# Side-chain preferences of a minibinder against SUKH-1

The target is the SMI1/KNR4 family protein SUKH-1 from *Aquabacterium commune*: MGCSLPNEYREFLVGHNGGRPVPYWFSYIDESGQEDTDGVSSLYGLGFWVPDYRNLQIVHQRFSGRIPPEILAIGDDPCGNQICIATQGERQGQLFLWNHEDEHTPPTYRNVIFLADTFNHFINGLHESQNNGITSLNIAIQKDNVADLEKLLAKDADLEETDQFGRTMLENAAIANALRAFEWLYSRGANPRNSLSLAQENARFFPEHERMVKLIAHLTQHQ

The starting design is a 63-residue minibinder: MEEDYKYYPALVFLKASKSKDHVPGIARINPDGTVYAYIPTKKYKPSGDFISEEDVDILFIDQ

The site combines the target's aromatic F165, F205 and F206 with nonpolar P78, I139 and I175, set among polar residues such as N138, R167 and E201. All structures and binding effects described here are computed predictions, not experimental observations. Each mutant is made from the current lead, the best binder so far.

## The first strand and its following loop

With L14F, K18M and D21E, predicted binding is weaker than at the start. Binder F14 and E21 keep their predecessors' target partners, F165 and I134, while M18 trades a marginal contact with target C79 for packing against E101. Binder S19 leaves target Q164, but no contact clearly explains the decline.

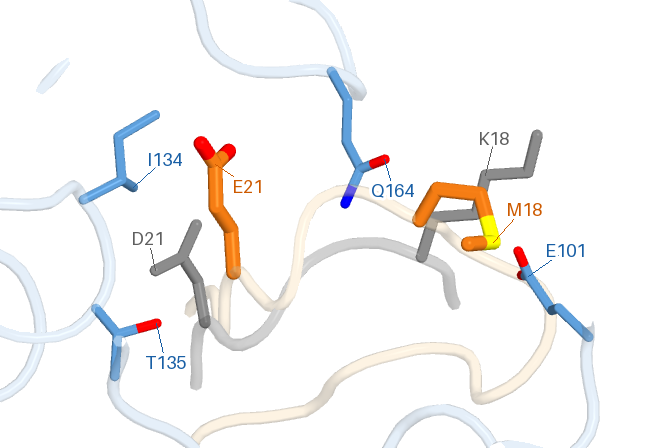
D21E and K18M near target E101 and I134, with old side chains gray, new ones orange and target residues blue. These views use one predicted model apiece and draw its polar contacts as dashes; the discussion ignores those that don't recur across predictions.

The L14I, D21F, L59D mutant is far inferior by the score. It cannot be placed reliably, so the fate of the packing on target F165 and I134, originally supplied by binder L14 and D21, is unknown.

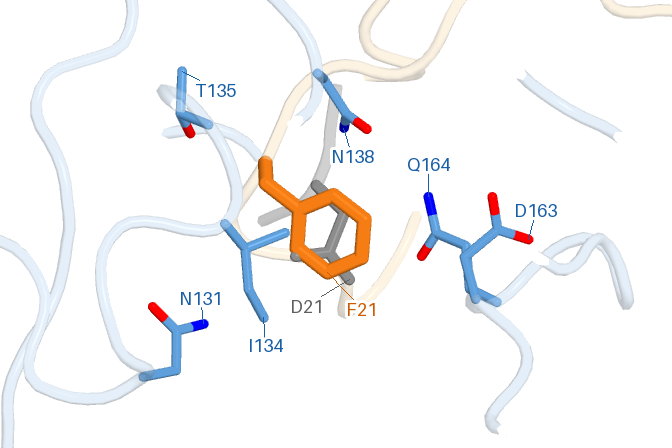
D21F near target I134, T135 and Q164.

## The central strands and the flanks

Combining Y38W, E53F and D57P makes predicted binding much weaker, and leaves the binding mode uncertain. In the current lead, Y38 hydrogen-bonds to target E201 and D57 pairs with target R20. Proline cannot form that salt bridge and, lacking a backbone NH, may also disturb the fourth strand.

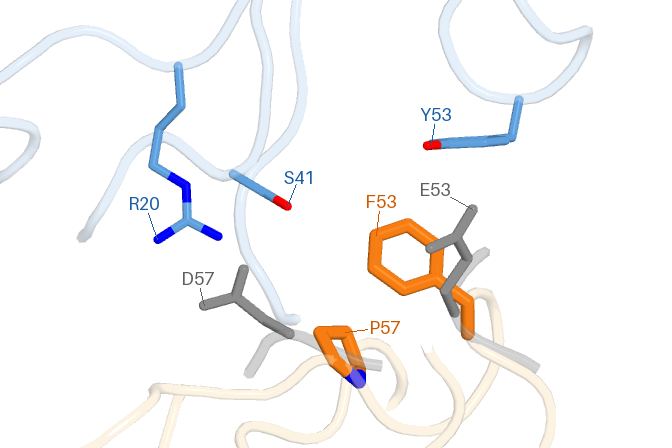
E53F and D57P overlaid on the earlier pose, with target R20, S41 and Y53.

The modelled interface deteriorates sharply with P24L, F50V and I61K, and no dependable pose emerges. All three original residues pack against the target: P24 among N138, N172 and I175, F50 on F205, and I61 on Q142 and K143. Leucine may fit poorly where the compact proline ring sits, though its effect is not isolated.

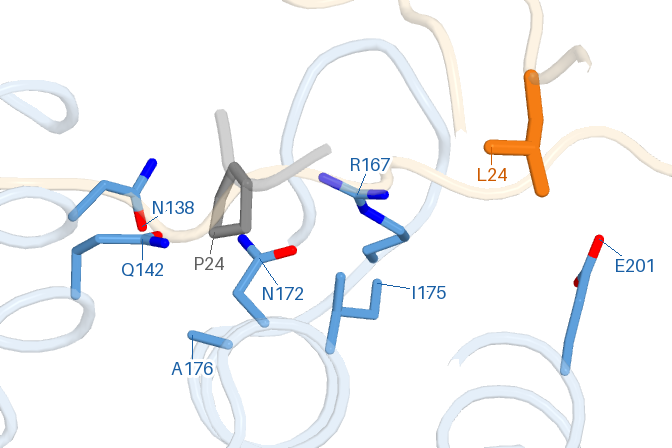
P24L overlaid on the earlier pose, among target N138, N172 and I175.

K45R, E53R and L59F together weaken predicted binding. Binder R45 loses a faint contact with target E201, while two previously unengaged positions find partners: R53 forms a salt bridge with target D76, and F59 lies against target Y24, S41 and P78. However, the pose shifts, and packing on target Q164 and T135 is lost, which may outweigh the gains.

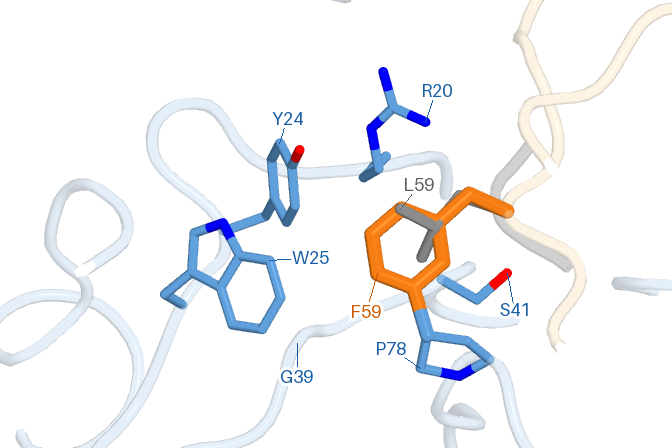
L59F near target Y24, S41 and P78, with the old binder overlaid on the new pose.

The mutant bearing F13L, Y38F and K45E is far inferior by the score, with no trustworthy placement. Position 13 gives up the ring that rests on target P78, position 38 loses the hydroxyl available to target E201, and position 45 brings negative charge near that same glutamate. Any of these could contribute.

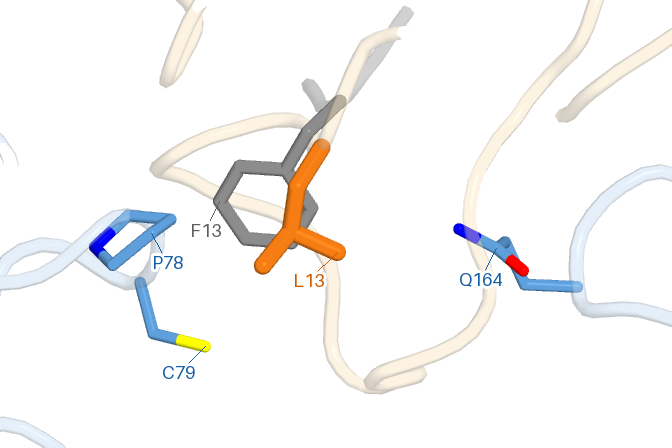
F13L overlaid on the earlier pose, beside target P78, C79 and Q164.

## Around target F165, I139 and P78

With V23A, T41S and K43S, predicted binding is stronger, and this mutant replaces the starting design as the current lead. Binder A23 releases target D163 but stays on F165. Binder S41 exchanges packing on F165 for a hydrogen bond to its backbone, and S43 now grazes it. Smaller side chains may let the binder settle around this target loop, although the credit belongs to the set.

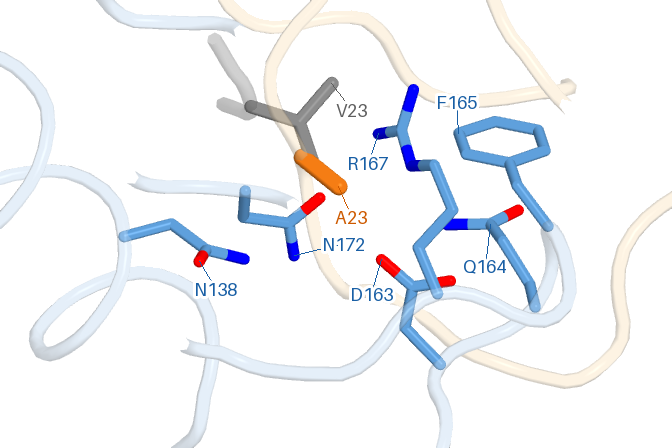
V23A beside target D163, F165 and R167.

Y7I, L11Y and S17T cause the modelled interface to deteriorate greatly. Binder I7 still meets target F205 and F206, but Y11 loses leucine's contact with target I139, and T17 loses serine's hydrogen bond to target Q164. Tyrosine may be too bulky to sit closely against the helix bearing I139.

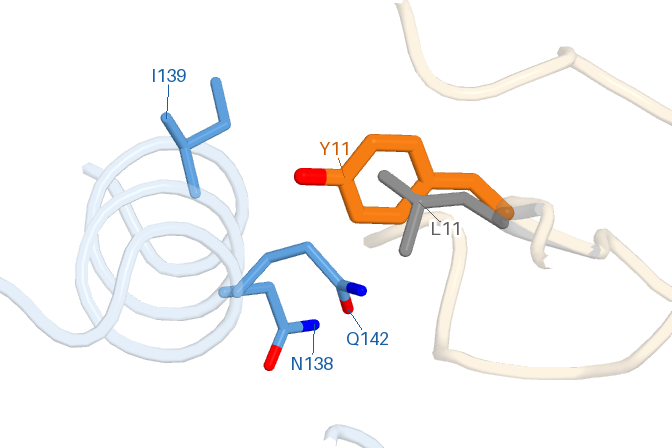
L11Y near target N138, I139 and Q142, with the old binder overlaid on the new pose.

The H22F, L59M mutant is superior by the score and becomes the current lead. Binder F22 retains histidine's packing on target P78 and T135 and the backbone hydrogen bonds to T135 and N138. Whereas binder L59 reaches only target R20, M59 also reaches target S41, P78 and I139. Flexible methionine plausibly follows this partly nonpolar surface better, but neither mutation is tested alone.

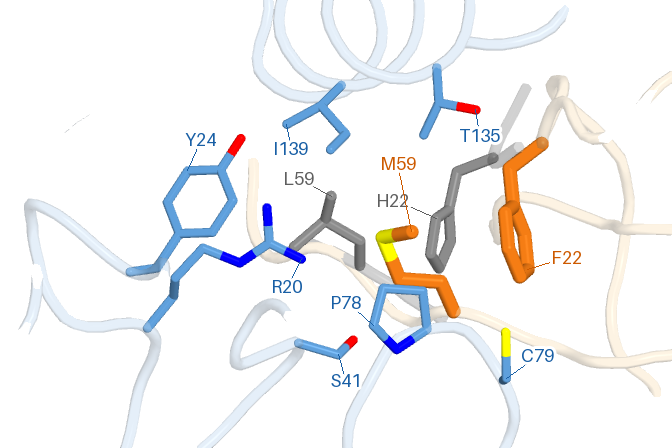
H22F and L59M with target R20, S41, P78, T135 and I139.

The modelled interface improves with A10V, F13R and S47P, and all three are carried forward. Their own contacts explain little: V10, like alanine, only brushes target Q142, R13 newly skims target C79 and Q164, and position 47 still has no stable partner. Binder V12 gains packing on target F165. The benefit may be indirect, since valine favors strands and proline stiffens loops.

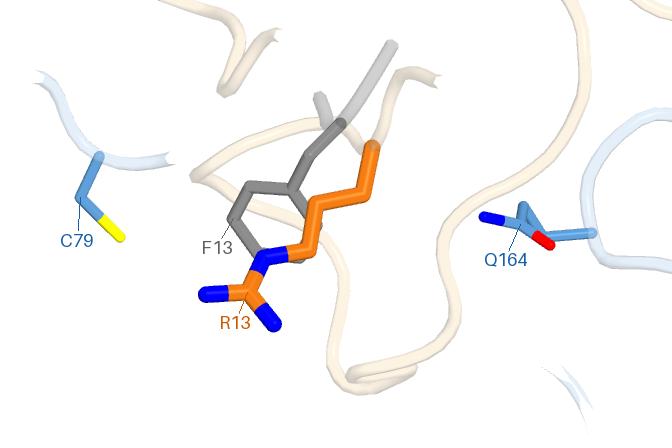
F13R near target C79 and Q164.

## The target F205–F206 patch and the binder's tail

Predicted binding is much weaker with Y7M, I39Y and Q63A. Binder M7 keeps target F206 but loses F205, Y39 stays on target F165, and position 63 remains unengaged. Binder Y44 also leaves F165. A ring at position 7 may span the two phenylalanines better, although crowding by Y39 is also plausible.

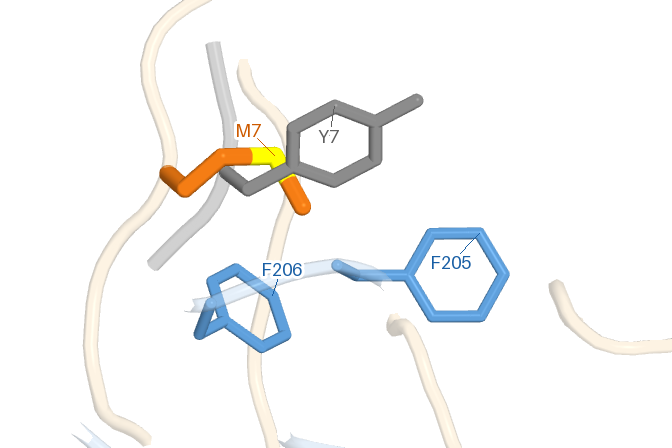
Y7M beside target F205 and F206.

Introducing R13K, D57P and F60E gives a mutant far inferior by the score, whose position on the target is unresolved. Binder R13 and D57 make only glancing contacts in the current lead, whereas F60 packs against target Y53 and makes a backbone hydrogen bond to target S41. Losing that ring is one possible cause, and proline in the fourth strand is again another.

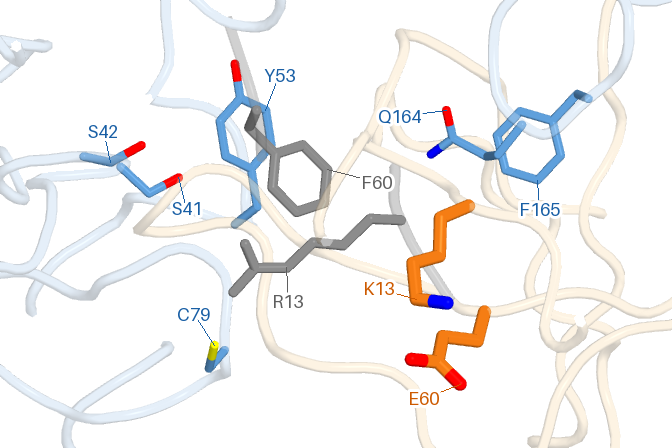
F60E and R13K overlaid on the earlier pose, with target S41, Y53, C79 and Q164.

P9V with L14V leaves predicted binding essentially unchanged, and the current lead is retained. The valines preserve packing on target F206 and F165, respectively, and V9 adds contact with target A176 and a backbone hydrogen bond to Q142. Both positions appear to tolerate a small hydrophobic substitute.

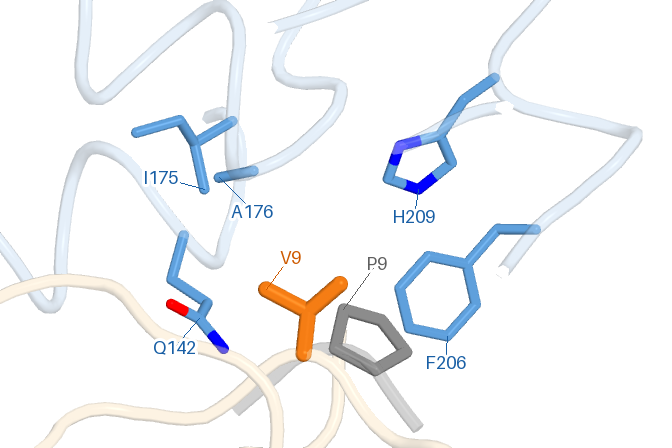
P9V near target Q142, A176 and F206.

## Along the target helix from I134 to Q142

Under L11A, Y38F and S43G, the modelled interface deteriorates severely. Each mutation removes interacting atoms. Binder A11 scarcely reaches target I139 and Q142, F38 loses both the hydrogen bond to target E201 and packing on F205, and G43 loses the bond that serine now makes to the target F165 backbone. Their separate costs are unknown.

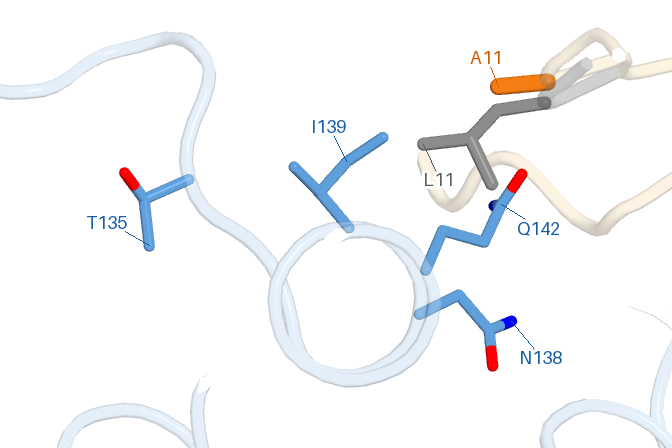
L11A facing target N138, I139 and Q142.

D21Y, P24E and D62S yield much weaker predicted binding, without a credible pose. In the current lead, D21 contacts target I134 and Q164, and D62 forms a salt bridge with target R54 that serine cannot reproduce. Glutamate at position 24 would also put charge against target I175, probably a poor exchange for proline.

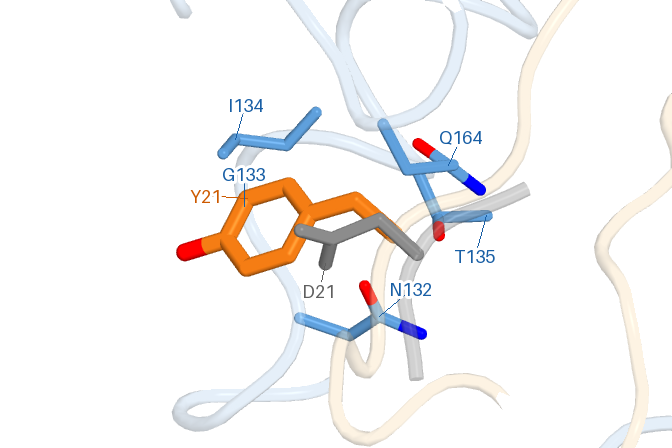
D21Y overlaid on the earlier pose, near target I134, T135 and Q164.

The D21T, F22L, I39T mutant is inferior by the score. All three positions keep their partners, and T39 adds a hydrogen bond to target R167. Elsewhere, however, binder Y7, P9 and P24 lose packing on target F205, F206 and I175, respectively, suggesting that new polar contacts do not repay the hydrophobic loss.

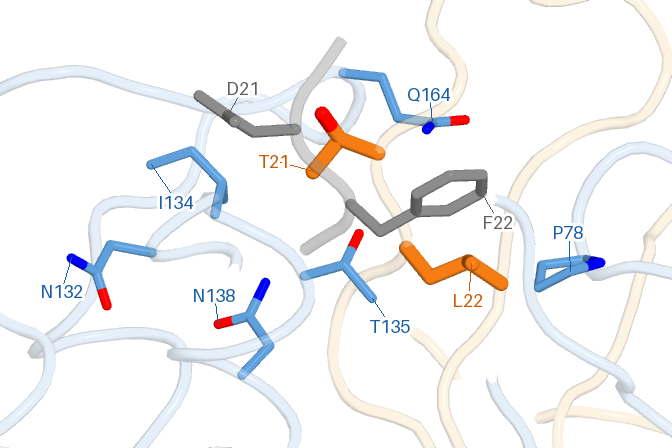
F22L and D21T with target P78, I134, T135 and Q164.

## The interface as a whole

The best design carries A10V, F13R, H22F, V23A, T41S, K43S, S47P and L59M. Its interface is modelled with confidence, and its predicted binding is much stronger than that of the starting design.

Its sequence is: MEEDYKYYPVLVRLKASKSKDFAPGIARINPDGTVYAYIPSKSYKPPGDFISEEDVDIMFIDQ

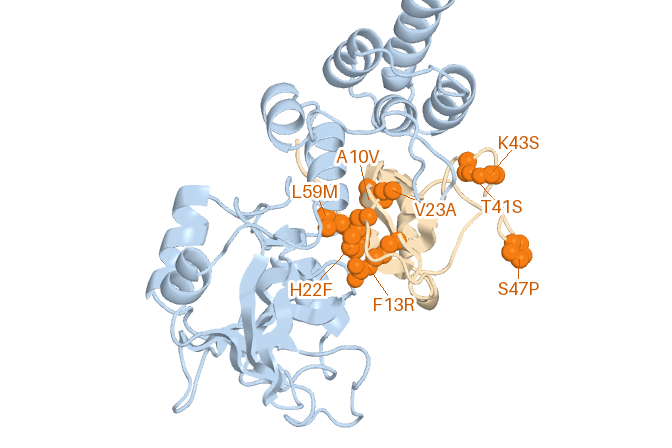
The final complex, with the target pale blue, the binder pale orange and side chains that differ from the start as orange spheres.

Because mutations come in groups, preferences at single positions remain inferences. The predictions favor aromatic or nonpolar cover for target F205 and F206, supplied by binder Y7, I26, F50 and proline or valine at position 9. They also favor leucine at 11 against target I139, proline at 24 against target I175, and tyrosine at 38 with its hydroxyl available to target E201. Around target F165, the preferred binder combines hydrophobic residues at 12, 14 and 39 with a small alanine at 23 and hydrogen-bonding serines at 41 and 43. On the flank, binder F22 and M59 cover target P78, while F60 and D62 engage target Y53 and R54.

The predictions disfavor combinations that replace binder P24 or Y38, markedly enlarge or shrink L11, remove the ring at 7 or 60, or put proline at 57. They also argue against gaining new contacts at the expense of established packing.